# Side-chain swaps on a nanobody against a restriction-modification specificity protein

The target is a bacterial type I restriction modification DNA specificity domain-containing protein.

Target sequence: MPLRFKGFTQPWQRTKLVDLASKITMGQFPQSSNYTTNPQDYILVQGNSDIVEQRIVPRTYTTQITKQAQVGDLIFTVRAQVGGMAITEYPVVLGRGVCAIASENKFLYYALQAYKQQGHWELLASGTIFASITSSQLKNITLAYPEVEEQEKIINLFEQVYQLIAQTDQLVHLYEQQKFILMQALIAKS

Starting nanobody, numbered sequentially along the chain: QVQLQESGGGLVQAGGSLRLSCAASGNIPINNFMGWYRQAPGKEREFVAGITSRGRAFYADSVKGRFTISRDNAKNTVYLQMNSLKPEDTAVYYCAVVLFLGPIVPGYFRYWGQGTQVTVSS

Predicted complex (target, then binder):
């Protein structure tokens, strides 16, 4: 049974991804000679091996800019296991195994996570020769999307949760400092 | 609620320098990205420079070598030192902070400053 805010009863509209995203950028493979291990070079994201627990973990670098994503874009794997997702914490260069989805609409990220949780990426990819998805397939998926007022209430709820997380992070940091001070005072002094 | 206060814009002659500051207030988690974007009249807003909470800096190619970004984590303040300014650097400069929710609650929040005008005369 779906959970909804009081007063919202209308069915969610189905809307294509291309009409919700402000930009979709398919990755492009840099020449292998331009790969580096220098962390001062551009961070290269090639696929699922660069994503750990929905975060980009920089491990390969490049001197060649092909396609780029900005901080806050959703990185999405389009091959070699479709459906890996991370919001990039860095500006990155995109290899062929990934794309970037940009949107000013914060609700889009949650809609794509729901699509993933329902197994739809795997189903879509199973109909292709290389278990991958094309730009056209990606743009034409449909997502269930509520009216703007309902979207705003959902987003506001998550923003309130985020503020609580931020306060909790500060408290955890303070307790870790207390623990360190007590360790120094009670144990390390011997 | 995160609020951003920019300062340091103004009018400067080509070849000159300006230093922008942006102070963030509110509850800001340790994992964040602070940066500067700019928008010239009739153009889209573009990334200029940004810096992670660990101090890793990123620059657009058009400003590399001329601009330097830095941050003071204790004050949640980011600075943009702009040297060798050119007329094409003329724009409204916006401070931004991006907060990351992590894997349990996926998503992010981006907050913008009101912008500060930088005008570079020839």
């Amino acid at each position: 049974m779906p959970l909804r805010f009081k007063g919202f009863t209308q069915p969610w509209q189905r809307t294509k991804l291309v009409d919700l995203a402000s930009k979709i950028t398919m990755g492009q493979f840099p020449q292998s000679s331009n790969y580096t291990t220098n962390p001062q070079d551009y961070i290269l994201v090639q696929g699922n091996s660069d994503i750990v627990e929905q975060r980009i973990v920089p491990r390969t670098y490049t001197t060649q800019i092909t396609k780029q994503a900005q901080v806050g874009d959703l990185i999405f794997t389009v091959r070699a296991q479709v459906g890996g997702m991370a919001i990039t914490e860095y500006p990155v260069v995109l290899g062929r195994g990934v794309c970037a989805i940009a949107s000013e609409n914060k609700f889009l990220y949650y809609a794509l996570q729901a699509y993933k949780q329902q197994g739809h990426w795997e189903l879509l990819a199973s109909g292709t020769i290389f278990a991958s998805i094309t730009s056209s397939q990606l743009k034409n998926i449909t997502l269930a999307y509520p009216e703007v007022e309902e979207q705003e209430k959902i987003i506001n709820l998550f923003e309130q949760v985020y503020q609580l997380i931020a306060q909790t992070d500060q408290l955890v940091h303070l307790y870790e400092q207390q623990k360190f001070i007590l360790m120094q005072a009670l144990i390390a002094k011997s | 609620q995160v609020q951003l206060q920019e300062s340091g814009g103004g009018l400067v002659q080509a070849g000159g320098s300006l230093r922008l500051s942006c102070a963030a207030s509110g509850n800001i988690p340790i994992n964040n990205f602070m940066g500067w974007y700019r928008q010239a009249p009739g153009k889209e807003r573009e990334f200029v420079a940004g810096i992670t909470s660990r101090g890793r800096a990123f620059y657009a190619d058009s400003v590399k070598g001329r601009f330097t970004i830095s941050r003071d984590n204790a004050k949640n303040t980011v600075y943009l030192q702009m040297n060798s300014l050119k007329p094409e650097d003329t724009a409204v400069y916006y401070c931004a902070v991006v907060l990351f929710l992590g894997p349990i609650v996926p998503g992010y929040f981006r907050y913008w400053g009101q912008g500060t005008q930088v005008t570079v005369s020839s």

Nobody has measured binding here: every structure and outcome below is a computed prediction.

## Round 1: Tyr108Glu

Tyr108, in the binder's CDR3 loop, rests against the target's Gly72 and Ile87. The Tyr108Glu variant is predicted to associate far less readily than the starting design, which remains the incumbent.

No reliable binding pose emerges. A likely reason is that glutamate puts a charge where a ring covered the greasy side chain of Ile87.

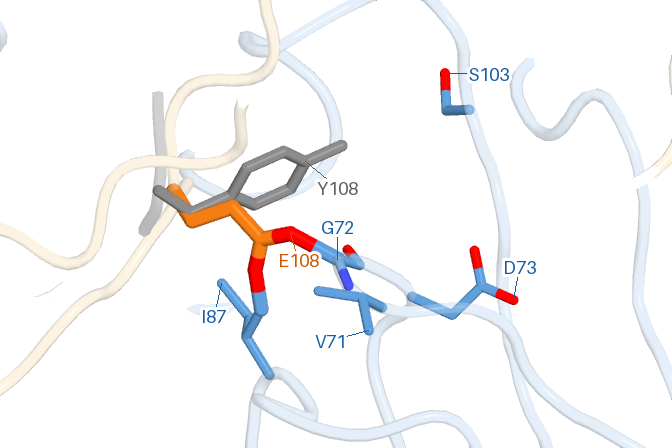
Tyr108Glu near target Val71, Gly72, Asp73, Ile87 and Ser103, with the old side chain gray, the new one orange and target residues blue. Each close-up shows one of several predicted models, with close polar atoms joined by dashes; the text goes by what most predictions agree on, which may be fewer bonds.

## Round 2: Pro29Val + Leu101Trp + Tyr108Lys + Phe109Asn

The binder's Pro29 (CDR1), Leu101 and Phe109 (both CDR3) all touch target Tyr162. Pro29 also meets the target's Ala166, Phe109 its Lys106 and Glu159, and Tyr108 its Gly72 and Ile87. Together, the swaps are predicted to hinder binding severely, and they are dropped.

Again the pose is uncertain. No swap can be blamed alone, though replacing the ring at 108 with a charge echoes round 1.

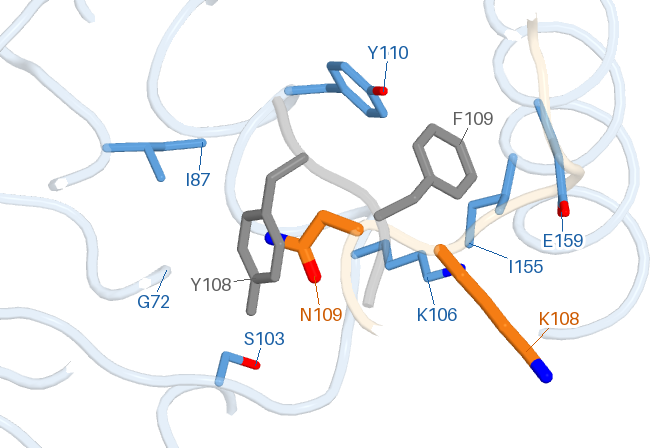
Phe109Asn and Tyr108Lys laid onto the earlier pose, near target Gly72, Ile87, Lys106 and Glu159.

## Round 3: Ile104Thr + Val105Ser + Pro106Phe + Phe109Arg

All four swaps lie in CDR3. Ile104 has no consistent partner, Val105 touches target Phe158, Pro106 touches target Gln113, and Phe109 lies against the target's Lys106, Glu159 and Tyr162. With this set included, the binder is expected to outbind the incumbent, and it takes over.

The pose shifts. The binder's new Phe106 nestles among target Gln54, Leu74, Met85, Ala86, Ile87, Gln113 and Tyr162. Ser105 hydrogen-bonds to the backbone of target Gln54 and Ile87, and Thr104 touches Gln54. Arg109 hydrogen-bonds to target Gln163 and the Glu159 backbone, despite the like charge of Lys106 nearby. Filling a largely hydrophobic pocket beside new hydrogen bonds plausibly explains the gain, but the credit belongs to the set.

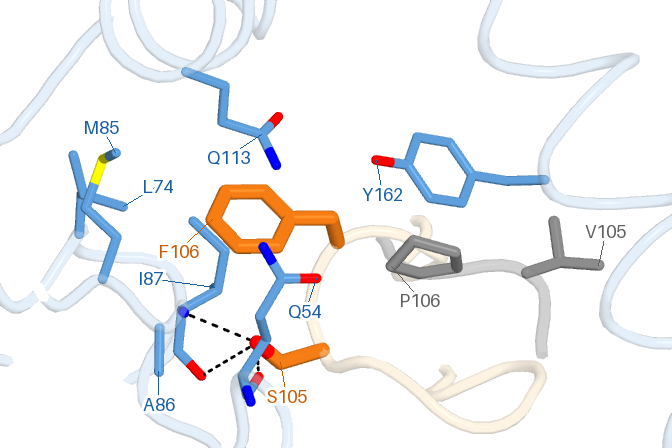
Pro106Phe and Val105Ser, with the old binder laid onto the new pose, among target Gln54, Leu74, Met85, Ile87 and Tyr162.

## Round 4: Arg109Lys

The binder's Arg109 hydrogen-bonds to target Glu159 and Gln163, close to Lys106. Set against the incumbent, the Arg109Lys variant is predicted to be an equivalent binder, so arginine stays.

Lysine keeps the charge but only grazes those residues. The lost hydrogen bonds apparently contribute little.

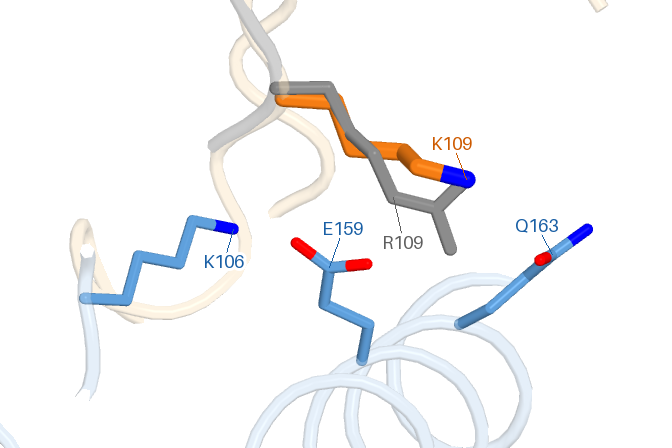
Arg109Lys beside target Lys106, Glu159 and Gln163.

## Round 5: Phe106Leu

The binder's Phe106 occupies the pocket around target Leu74, Met85 and Ile87. Phe106Leu renders the binder less sticky in the prediction, and the incumbent holds.

Leucine still reaches target Ile87, Gln113 and Tyr162, but loses Gln54, Leu74, Met85 and Ala86. Binder Ser105 also gives up its backbone-to-backbone bond with Gln54. Leucine is hydrophobic but probably too small to fill this space.

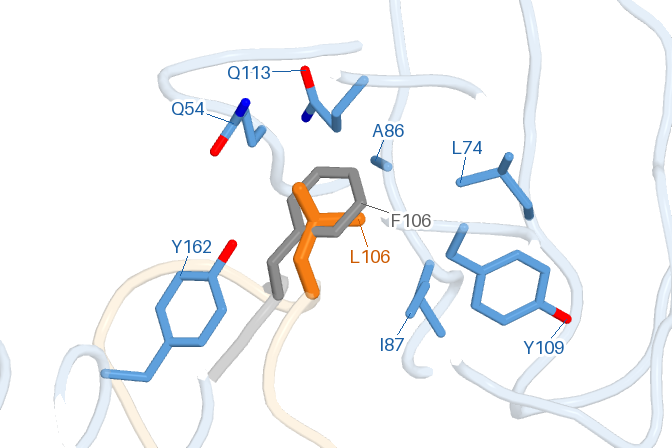
Phe106Leu among target Gln54, Leu74, Ala86, Ile87, Gln113 and Tyr162.

## Round 6: Asn31Thr + Phe58Met

Asn31, in CDR1, brushes the target's Arg55 and Glu89, while Phe58, in CDR2, lies against its Ile43 and Pro91. The double variant is predicted to associate less readily than the incumbent and is set aside.

Thr31 finds no lasting partner. Met58 keeps target Pro91 but trades Ile43 for Gln68 and Gln70, and binder Phe33 loses Pro91. A flexible chain may cover this hydrophobic patch less well than a ring, although either swap could be responsible.

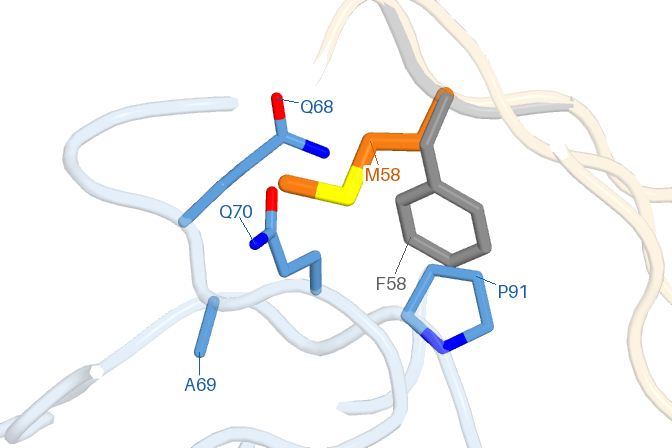
Phe58Met, with the old binder laid onto the new pose, near target Gln68, Ala69, Gln70 and Pro91.

## Round 7: Phe106Trp + Arg109Lys

In CDR3, Phe106 fills the pocket by target Leu74 and Met85, and Arg109 bonds to target Glu159 and Gln163. This pair is computed to be binding-neutral, leaving the incumbent in place.

Trp106 keeps most of the pocket contacts, touches target Tyr109 and hydrogen-bonds to target Gln54, while the binder's Lys109 makes only glancing contact. Since Arg109Lys was neutral alone, the pocket seems to accept the larger ring without rewarding it.

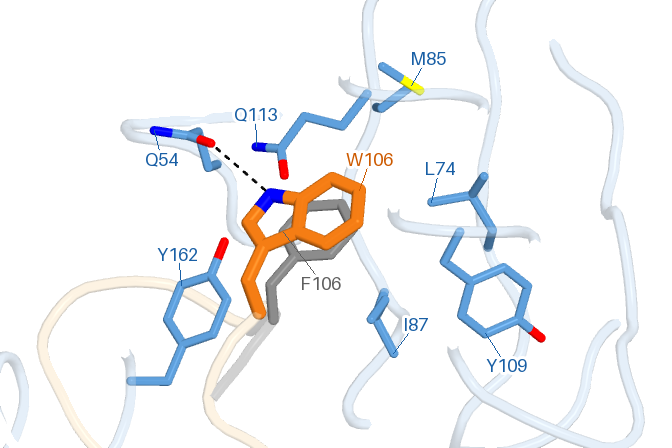
Phe106Trp among target Gln54, Leu74, Met85, Ile87, Tyr109 and Tyr162.

## Round 8: Gly102Ser

Gly102, in CDR3, skims the target's Arg55, Ala166 and Asp169. As long as Gly102Ser is included, the binder is expected to underperform the incumbent by a wide margin, so glycine stays.

Ser102 touches target Tyr162. Elsewhere, binder Arg56 loses its hold on target Gln40, and binder Lys64 its hydrogen bond to target Tyr42. These contacts do not readily explain so large a drop.

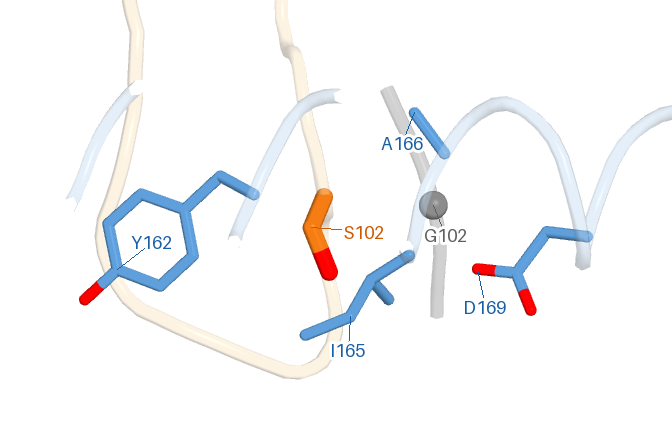
Gly102Ser beside target Tyr162, Ile165, Ala166 and Asp169.

## Round 9: Arg56Tyr + Val98Pro

Arg56, in CDR2, hydrogen-bonds to the backbone of target Pro39, Gln40 and Asp41. Val98, in CDR3, touches target Val71. Next to the incumbent, this variant is a much weaker binder in the model and is discarded.

Pro98 still meets Val71, but Tyr56 merely grazes Gln40. Tyrosine cannot mimic arginine's fan of hydrogen-bond donors, which may account for the loss, though proline could also distort the base of CDR3.

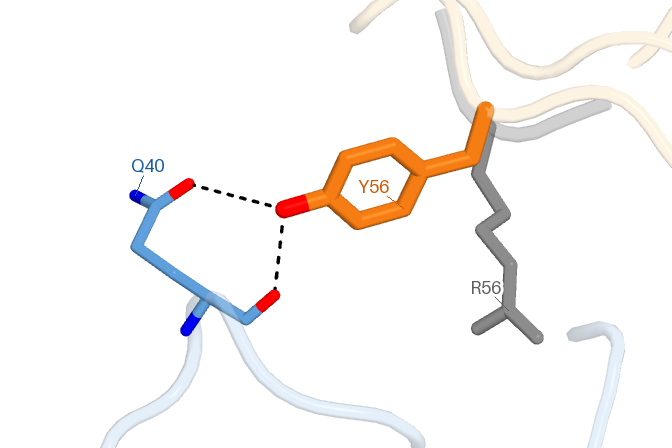
Arg56Tyr, with the old binder laid onto the new pose, beside target Gln40.

## Round 10: Pro29Ala + Tyr108Phe

The binder's Pro29 no longer has a steady target contact. Its Tyr108 touches the target's Ile87 and Lys106, and bonds to Lys106 through its own backbone. The pair makes the binder stickier in the prediction, and this variant becomes the incumbent.

Ala29 also stays clear of the target. Phe108 keeps the tyrosine's contacts and adds target Tyr109. Shedding the hydroxyl may let the ring settle better, but neither swap is tested alone.

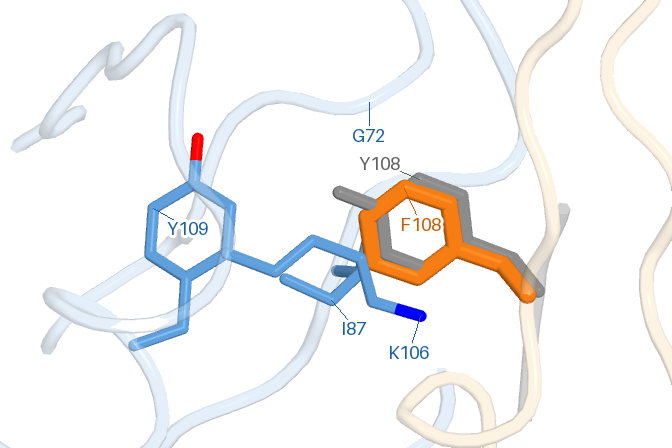
Tyr108Phe among target Gly72, Ile87, Lys106 and Tyr109.

## Round 11: Phe108Asp

The binder's Phe108 sits against target Ile87, Lys106 and Tyr109. The Phe108Asp variant is predicted to associate far less readily than the incumbent, so the ring is kept.

The pose shifts, the ring's contacts vanish, and Asp108 ends up near the like charge of target Glu104. Lost hydrophobic contact and repulsion probably both matter. Rounds 1 and 2 also fit a preference for an uncharged ring here.

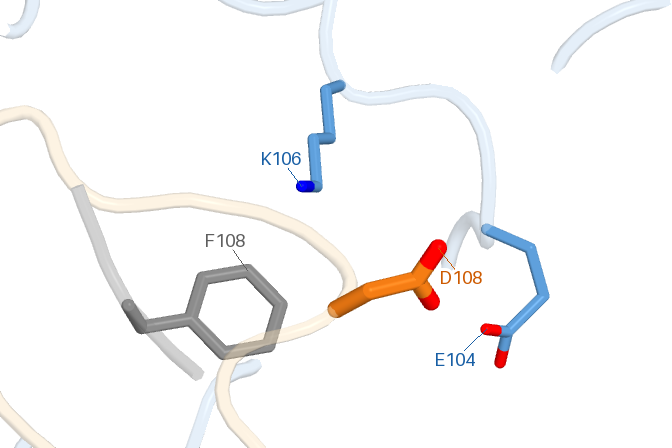
Phe108Asp, with the old binder laid onto the new pose, near target Glu104 and Lys106.

## Round 12: Asn31Ser + Phe33Leu + Gly107Ala + Arg110Lys

In CDR1, Asn31 now hydrogen-bonds to target Glu89, and Phe33 touches target Val71 and Pro91. In CDR3, Gly107 skims target Tyr162, and Arg110 bonds to the backbone of target Gly72. The combination is predicted to hinder binding badly and is not kept.

Ser31 and Lys110 lose their partners, Leu33 retains only Val71, and Ala107 touches Tyr162. The shortened side chains may simply fail to reach, though their separate costs are unknown.

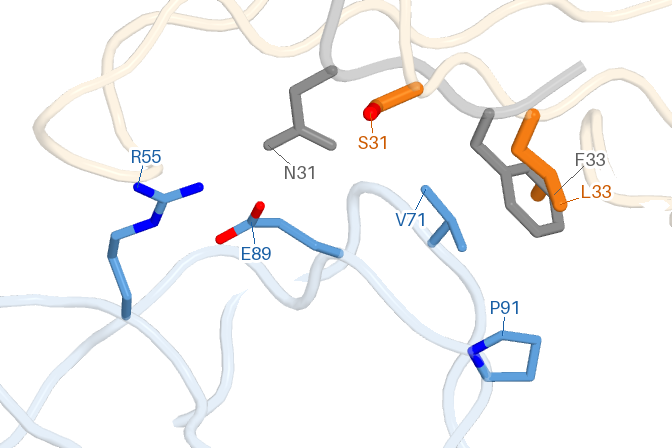
Phe33Leu and Asn31Ser near target Arg55, Val71, Glu89 and Pro91.

## Round 13: Gly102Thr

The binder's Gly102 lightly brushes target Arg55 and Ala166. With Gly102Thr, the binder is expected to track the incumbent closely, and the incumbent stays.

Thr102 grazes the same residues, plus target Asp169. Threonine is bulkier than serine, so neither crowding nor a strict need for glycine explains round 8. The difference remains unexplained.

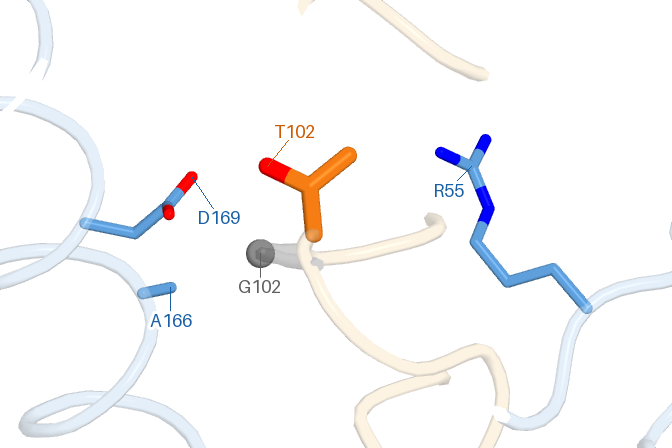
Gly102Thr beside target Arg55, Ala166 and Asp169.

## Round 14: Phe100Tyr

Phe100, in CDR3, lies against target Val71 and Glu89. Compared with the incumbent, Phe100Tyr is predicted to be a weaker binder, so phenylalanine remains.

Tyr100 gains a hydrogen bond to the Glu89 backbone but leaves Val71, and binder Asn31 loses its own bond to Glu89. The new bond seems to cost more than it brings.

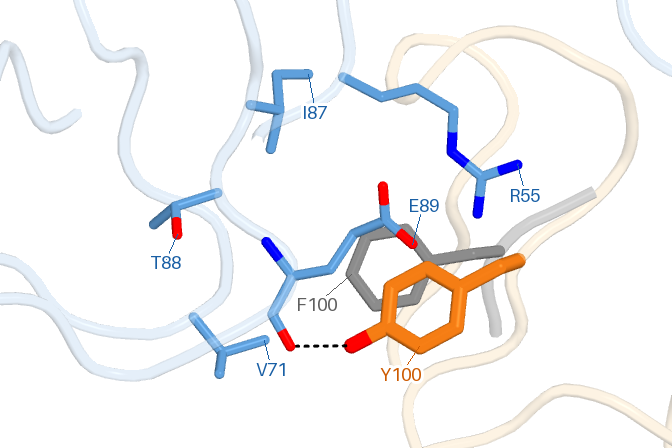
Phe100Tyr among target Arg55, Val71, Ile87, Thr88 and Glu89.

## Round 15: Gly107Asn

Gly107, in CDR3, makes only faint contact with target Tyr162. Gly107Asn renders the binder stickier in the model and is carried forward.

Asn107 leans against Tyr162 and hydrogen-bonds to its backbone, while binder Thr104 regains contact with target Gln54. The amide probably helps by adding a polar anchor where glycine offered no side chain.

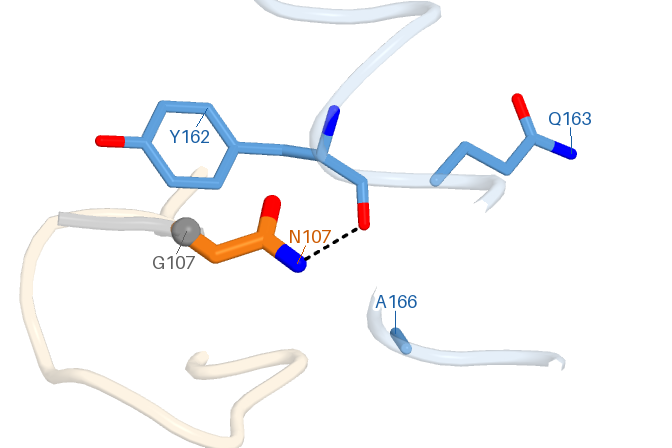
Gly107Asn beside target Tyr162, Gln163 and Ala166.

## What this target wants

The best design carries Pro29Ala + Ile104Thr + Val105Ser + Pro106Phe + Gly107Asn + Tyr108Phe + Phe109Arg. It is predicted to bind far better than the start, with a confidently modelled interface.

Final sequence: QVQLQESGGGLVQAGGSLRLSCAASGNIAINNFMGWYRQAPGKEREFVAGITSRGRAFYADSVKGRFTISRDNAKNTVYLQMNSLKPEDTAVYYCAVVLFLGPTSFNFRRYWGQGTQVTVSS

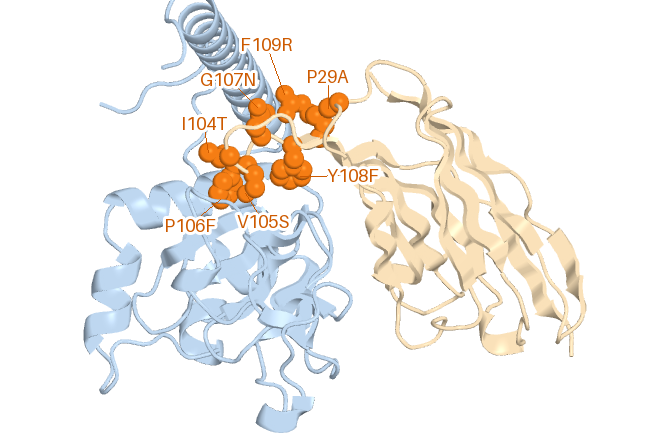
The final complex, with the target pale blue, the binder pale orange and side chains that differ from the start as orange spheres.

The predictions favor an interface centered on CDR3. Binder position 106 needs a large aromatic, phenylalanine or tryptophan, in the pocket around target Leu74, Met85 and Ile87. Position 108 wants an uncharged ring against target Ile87, Lys106 and Tyr109. Beside them, Asn107 bonds to the backbone of target Tyr162, and Ser105, never tested alone, to that of Gln54 and Ile87. Binder Phe100 suits the spot by target Val71, while position 109 takes arginine or lysine.

Outside CDR3, the predictions favor keeping the binder's Phe33 and Phe58 over target Pro91, Arg56 along the backbone of target Pro39 and Asp41, and Asn31 at target Glu89, though these were changed only in combinations.

They argue against a charge at binder position 108, leucine at 106, tyrosine at 100 and, for unclear reasons, serine at 102. An extra hydrogen bond appears most useful when the existing hydrophobic contacts stay intact.